Refining a minibinder against a Streptomyces F5/8 type C domain-containing protein

The binder covered a patch of beta strands and adjoining loops on an F5/8 type C domain-containing protein from Streptomyces. This surface presented a phenylalanine and a tyrosine among small polar, aliphatic and charged side chains. All structures and binding effects described here, however plausible, were computed rather than measured.

Target sequence, possibly one domain of the protein: MKPHPKSIRAVTAVAFVAITAATLATGGSAHEARAASRTAPATGPGTSTAGRSAARPAAGPVVLSATPTSLTGSELPCMPTTFDVSMTNTGTKALFADATLTAEAPITLSDQVFSTYLPAADPDRPVTRSVGVRVPLGTAPGVYDLTAVSGKQRVVVPLTVQAPPAPGPGANLAYGRAVTASSTHGNFTTCAAVDGDSNYTHWGSGYGWNDADKGVFPDWLAVEWPEPVELGRVETVTYGTPARPAALQGIKEFDVQVRSGGVWVTVGSYRDNTLDRIVTTFAPVTTDAVRVYVRSSNSADYTRLLEVEAYAPE

Starting minibinder, 67 residues: SGELFSDSKFRVFHADLMRLVNSLPAGNKGALDRAVKLFKRHFPGATDEHVEDFKEYFRQRFPQFFQ

Backbone model:
């Protein structure tokens, strides 16, 4: 099957990004000592909790809160972090309000202002915004404060930045890494191919990667590292269920490729795949990108991938 | 009311509001009227009460345009 020019213009699918933060079970100790007495815990139903320094707002009717009261994150671009900022109107008059949102450098936020209308009829119902948190490549592990301010109120959410997973036997080096693709269907995201979820029952909007161009091939999805890594095995997970196996809707003809000196080198080729998980083992290579290059699918309509995993040799 | 002032519509409105505000010198006496026109354009379903609430917010948030 021969390549076909893309018919869909490149939509920059900047996924801002339902980010799920890993809980800080480890590595947050310096933050815990510093922030434990000052950080607002999650606002409970109908009352502000001690996490907001137990102080009631003196003048303004707007109460700020944030959930969770602490975060973990990393520089992995496809493992985004979010937190919720809420404003509650405790007064009897409706009003417009905003909160200024900041983060310690080099951390950035998807929003610098949360602006909303707060009705009077239900002052115990907060209005909430989910705020994306980006940890740039090269950010040192440690604690970085995220801050919301509205009037005289200030809420601090400490973010513990964790180092990326260390390379080693059994570590999936593609997890959370940067992903690009030839095209992406609007109901899907490239990051879903490296989120560690290869469960076919989760396939659908926001889960898995589906290209945008029905019946048009080739399609590709690439995982990229900021520094070269040594690889020896790639596992490609395509769509397949007991009722609709990969032989019906999974990838059929494809190459697994690594980038060497700016050139794509094939390390595995398949013509008639029917497996939902395809293991490609190759002689150790140092590379900064791996690509699954799909020439056809068994349904001839779309390329469908649940996950691409990459492993060190052995 | 929740649907009228959805989060996505507010994001777009607030970005435009800040562009307007940042384009105006302190003391600009037309700032409120321009902000109200912008508000109504973004929220055509807004009631007169909503407009008055917005004006009060604008006065408090951007005092540089008022004495």

At the start, the binder's first helix lay against target Val113, Ser115 and Thr116 and formed salt bridges with Asp111 and Arg129. Its third helix reached target Asp98, and both helices touched the target's aromatic pair, Phe96 and Tyr117. Each variant was made from, and compared with, the best design so far, called the current lead.

Variant 1. The replacement D53L altered the third helix, where binder Asp53 had rested against target Phe96 and Tyr117 and hydrogen-bonded to the tyrosine. It was predicted to improve binding and became the current lead. The binder shifted, and Leu53 settled against target Lys93, Ala94 and Phe96. A nonpolar side chain probably suited the phenylalanine ring better than a carboxylate, which is costly to shield from water, even though a hydrogen bond was lost.

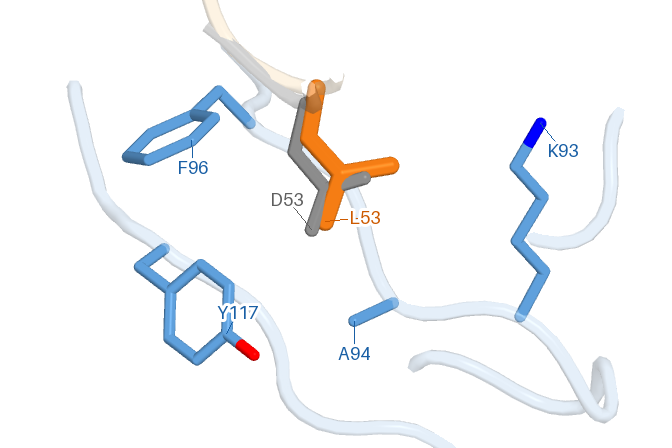
D53L, with the old side chain in gray, the new one in orange, and target Lys93, Ala94, Phe96 and Tyr117 in blue. Dashes in these pictures mark polar contacts in a single prediction; some don't hold up in repeat predictions, and the text doesn't count them.

Variant 2. F5L shortened a binder loop residue whose ring had touched target Phe96 and Tyr117. The variant ranked about the same and was not kept. In a shifted pose, Leu5 reached only Tyr117, while binder Asp7 gained a hydrogen bond to target Thr116 and contact with Val127, and binder Tyr57 gained a hydrogen bond to target Ser115. These gains may have offset the lost aromatic packing.

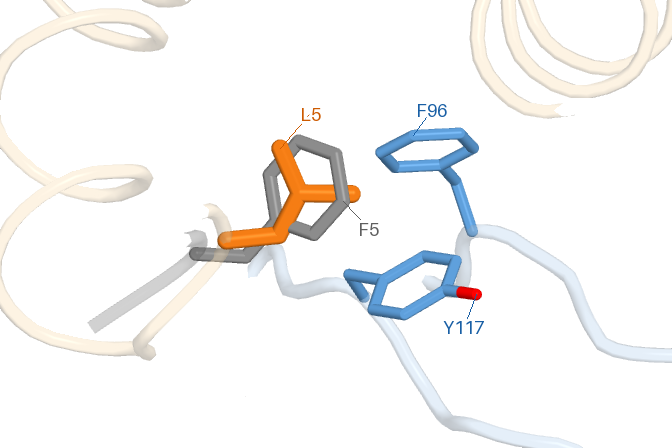
F5L beside target Phe96 and Tyr117, with the old binder laid onto the new pose.

Variant 3. In the first helix, D7E lengthened the binder aspartate that paired with target Arg129. Predicted binding was essentially unchanged, so Asp7 stayed. Glu7 preserved the salt bridge and also lay against the arginine, suggesting that either acid could serve here.

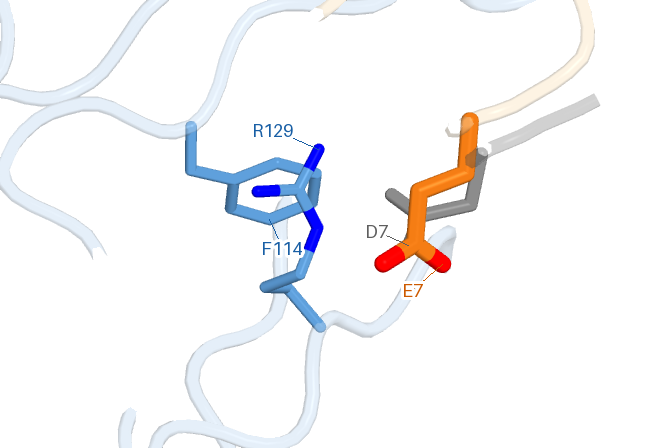
D7E with target Phe114 and Arg129.

Variant 4. F54Y added a hydroxyl to a third-helix ring that touched target Phe96, and Q64R changed a binder loop residue with no stable target contact. The pair ranked level with the current lead and was set aside. Tyr54 still met Phe96 and Arg64 found no lasting partner, which probably explained why little changed.

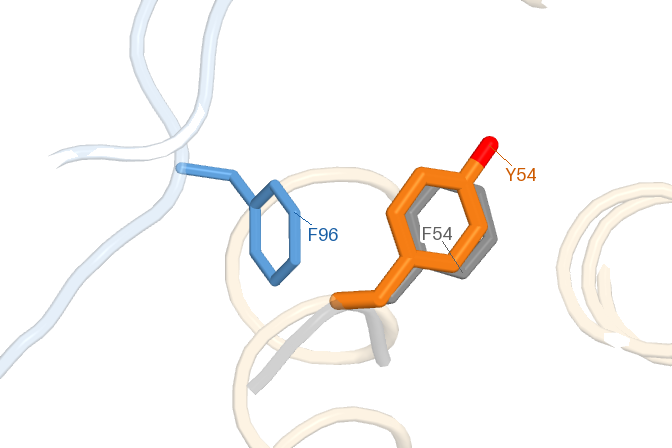
F54Y next to target Phe96.

Variant 5. F54Y was then made alone, again at the binder ring adjoining target Phe96. By the model, this variant was about as likely to bind as the current lead, which stayed in place. Tyr54 kept the contact, and a shift in pose brought binder Phe10 against target Tyr117. The hydroxyl appeared to be tolerated without adding anything useful.

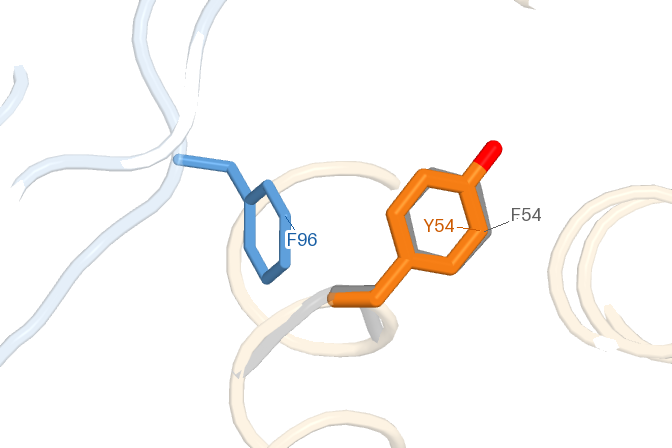
F54Y and target Phe96, with the old binder superimposed on the new pose.

Variant 6. R61I put a branched nonpolar residue in the third helix, where binder Arg61 had formed a salt bridge with target Asp98. Expected affinity stayed about the same, and Arg61 was retained. Ile61 touched Asp98 without any charge pairing. The salt bridge may therefore have contributed little, as often happens when water competes for both charges.

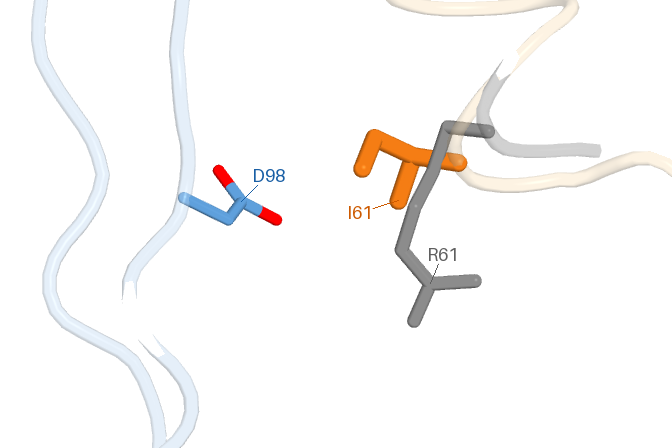
R61I with target Asp98.

Variant 7. F5L was combined with F10M in the first helix. Binder Phe5 had touched target Phe96 and Tyr117, and binder Phe10 had lain against target Phe96, Ser115 and Thr116. The pair was expected to enhance affinity, and both replacements joined D53L in the current lead. The pose shifted, placing Leu5 on Tyr117 and Met10 against Phe96, Thr116 and Tyr117. Binder Asp7 and Tyr57 gained the same contacts as in variant 2. Since F5L alone had produced those contacts without ranking better, the comparison pointed to Met10, at least alongside Leu5. Its flexible chain may have fitted beside the target's rings more easily than a rigid phenylalanine.

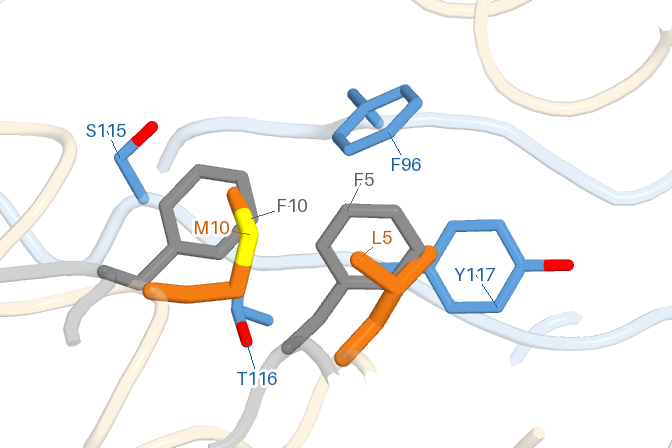
F10M and F5L with target Phe96, Ser115, Thr116 and Tyr117.

Variant 8. R11Q and H50W changed the first and third helices. Binder Arg11 had formed a salt bridge with target Asp111 while lying against the like-charged Arg129, and binder His50 had touched target Tyr117. The variant ranked far worse and was discarded. Gln11 kept contact with Arg129 but lost the salt bridge, and Trp50 only grazed target Phe96 and Tyr117. Binder Asp7 parted from target Thr116 and Val127, and binder Met10 from Tyr117, although binder His14 and Tyr57 newly reached target Asp98 and Ala97, respectively. The lost charge pair, the bulk of tryptophan or both could have been responsible.

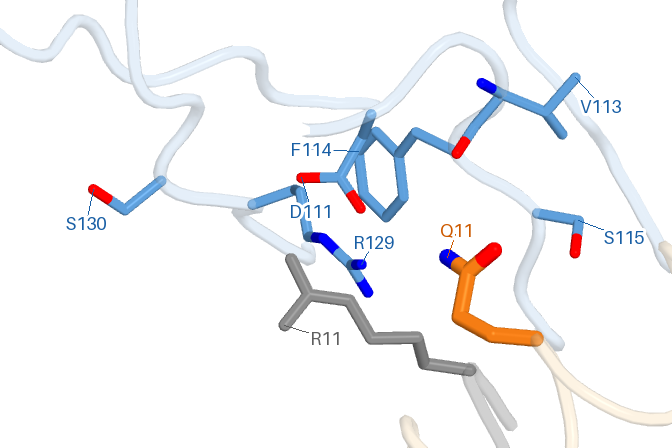
R11Q with target Asp111, Val113, Phe114, Ser115, Arg129 and Ser130.

Variant 9. G30E changed a second-helix glycine that had no persistent target contact, while F54Y again altered the binder ring beside target Phe96. The model predicted no real change in binding, and neither replacement was carried forward. Glu30 made no steady contact either, and Tyr54 stayed on Phe96, so the interface was probably left much as before.

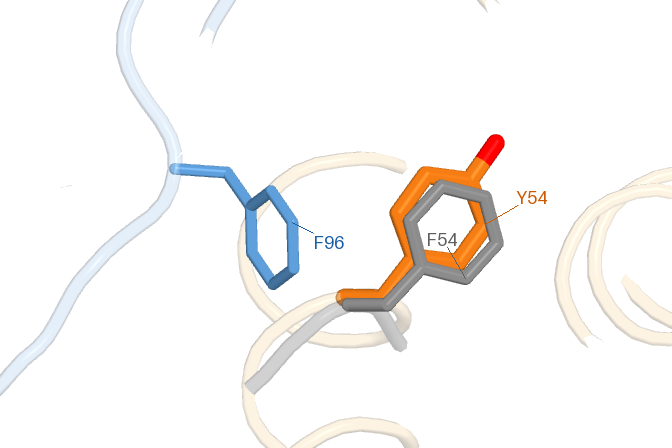
F54Y shown with target Phe96.

Variant 10. Q60E placed a negative charge in the third helix, where binder Gln60 had only brushed target Thr26 and Gly28. The ranking hardly moved, and the current lead kept Gln60. Glu60 made similarly faint contact with target Arg56, Pro57 and Ala59. Such light contacts with changing partners suggested a peripheral position.

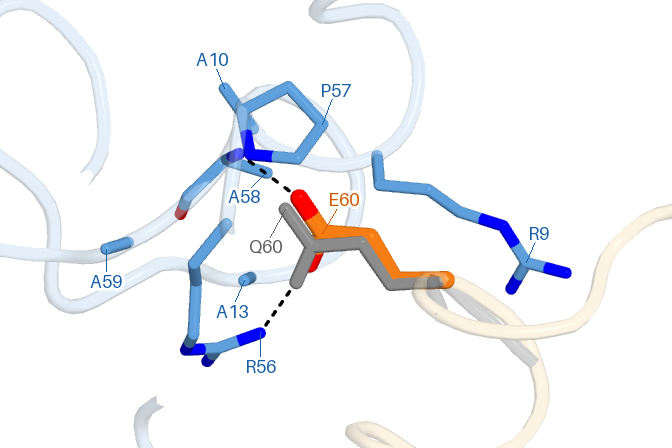
Q60E with target residues including Arg56, Pro57 and Ala59, the old binder overlaid on the new pose.

Variant 11. M10S substituted a small polar residue for the binder methionine lying against target Phe96, Thr116 and Tyr117. It was predicted to impair binding severely, so Met10 remained. Ser10 scarcely reached target Ser115, and the binder shifted. Its Asp7 lost hold of target Thr116 and Val127, and its Tyr57 lost the hydrogen bond to Ser115. New contacts from binder Leu4 to target Tyr117 and binder Tyr57 to target Ala97 did not compensate. Serine was probably too short and polar for a space that phenylalanine or methionine could fill.

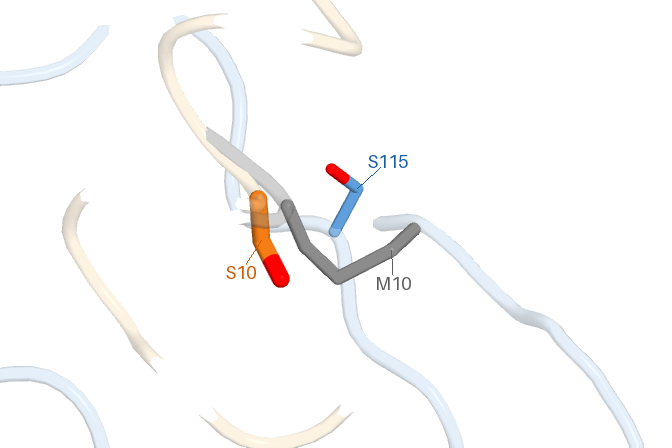
M10S and target Ser115, with the old binder laid onto the new pose.

Variant 12. L53Y and Y57A were made together in the third helix. Binder Leu53 had touched target Lys93, Ala94 and Phe96, while binder Tyr57 had packed against target Phe96 and Asp98 and hydrogen-bonded to Asp98 and Ser115. By the model, the variant was much less likely to bind, and it was dropped. The binder adopted a different pose, with Tyr53 skimming target Thr92 and Ala94, and Ala57 against target Leu95 and Phe96. Crowding at position 53 or loss of the ring and hydroxyl at 57 could have explained this, but the effects could not be separated.

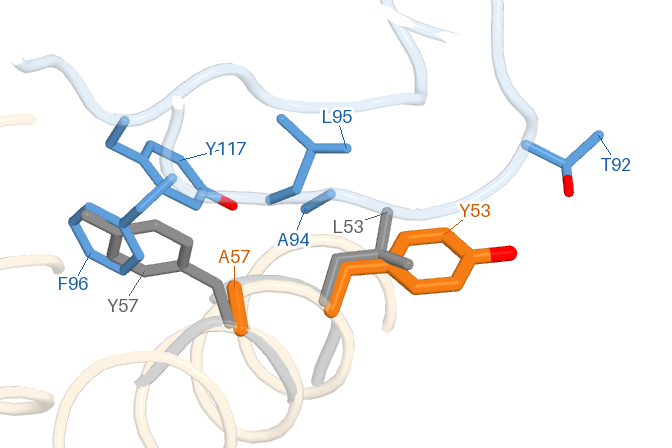
L53Y and Y57A with target Thr92, Ala94, Leu95, Phe96 and Tyr117, the old binder superimposed on the new pose.

Variant 13. F54Y was paired with E56I, also in the third helix. Binder Phe54 had touched target Phe96, and binder Glu56 had formed a salt bridge with target Lys93. Expected affinity was close to that of the current lead, which was kept. Tyr54 held its usual contact, whereas Ile56 had no stable partner. Because F54Y had made little difference before, the salt bridge appeared dispensable.

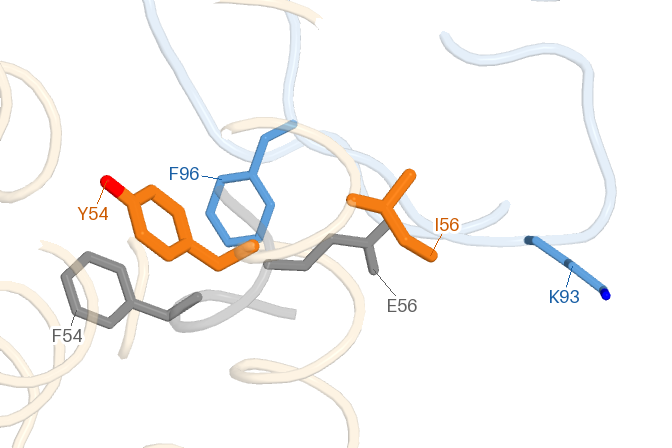
F54Y and E56I with target Lys93 and Phe96.

Variant 14. E56K reversed the charge of the binder glutamate paired with target Lys93. This was expected to reduce affinity sharply and was not adopted. Lys56 made no lasting target contact, the pose shifted, and binder Leu53 came away from Lys93. Losing the salt bridge was unlikely to be the whole cause, since isoleucine had been tolerated here. Repulsion between the lysines was a more plausible explanation.

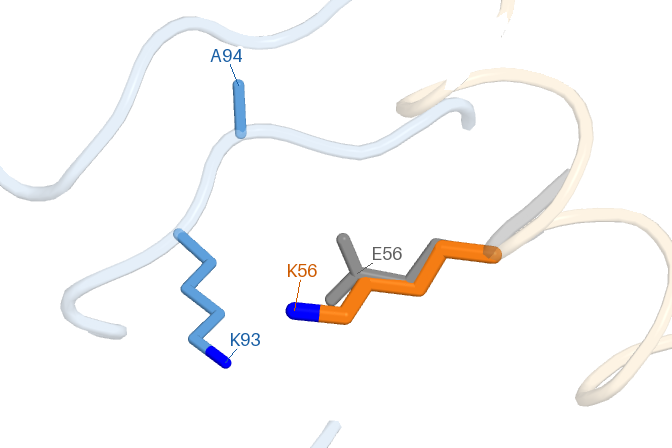
E56K with target Lys93 and Ala94, the old binder overlaid on the new pose.

Variant 15. Y57K introduced a flexible, positive side chain in place of the binder tyrosine that lay against target Phe96 and Asp98 and hydrogen-bonded to Asp98 and Ser115. It ranked much worse, and Tyr57 was retained. The model could not place this variant reliably, so its contacts offered no explanation. On chemical grounds, lysine might have paired with Asp98, but it probably could not reproduce the tyrosine's combination of ring packing and hydrogen bonding.

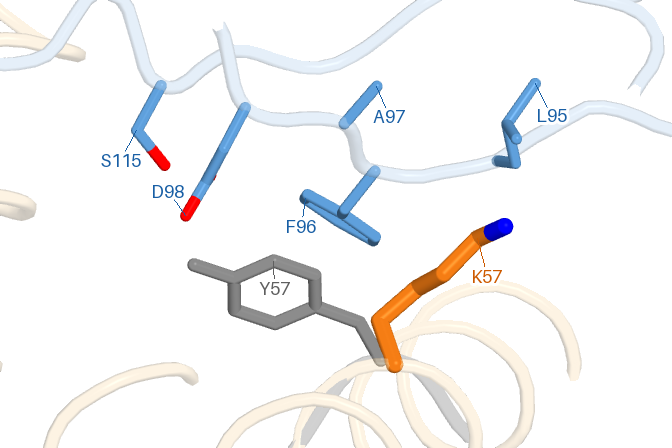
Y57K laid onto the earlier design's pose, with target Leu95, Phe96, Ala97, Asp98 and Ser115.

The best design overall was variant 7, carrying F5L, F10M and D53L. It ranked far better than the starting design, and its interface was predicted with confidence.

Final sequence: SGELLSDSKMRVFHADLMRLVNSLPAGNKGALDRAVKLFKRHFPGATDEHVELFKEYFRQRFPQFFQ

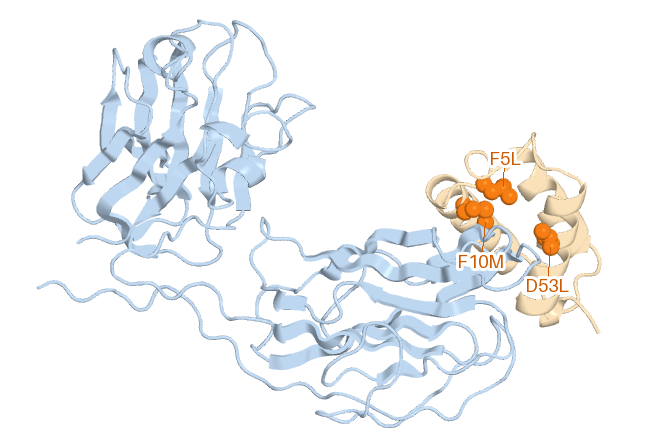
The final complex, with the target in pale blue, the binder in pale orange and the side chains that differ from the start as orange spheres.

Against this target, the predictions favored nonpolar cover for Phe96 and Tyr117, supported by polar contacts nearby. Binder Met10, Phe39, Leu53, Phe54 and Tyr57 surrounded target Phe96, while binder Leu5, Met10 and His50 met target Tyr117. The clearest preferences were for leucine over aspartate at binder position 53, a sizeable nonpolar residue at 10 (best as methionine alongside Leu5), and tyrosine at 57, where it could both pack and hydrogen-bond. Either acid at position 7 paired with target Arg129. The predictions also favored keeping binder Arg11 and His50, although these were only changed together.

Tyrosine at binder position 54, isoleucine at 56 or 61, and the replacements tried at 30, 60 and 64 were tolerated but brought no predicted gain. The changes to avoid, by the model, were a small polar residue at 10, lysine at 56 or 57, and the combinations R11Q with H50W and L53Y with Y57A.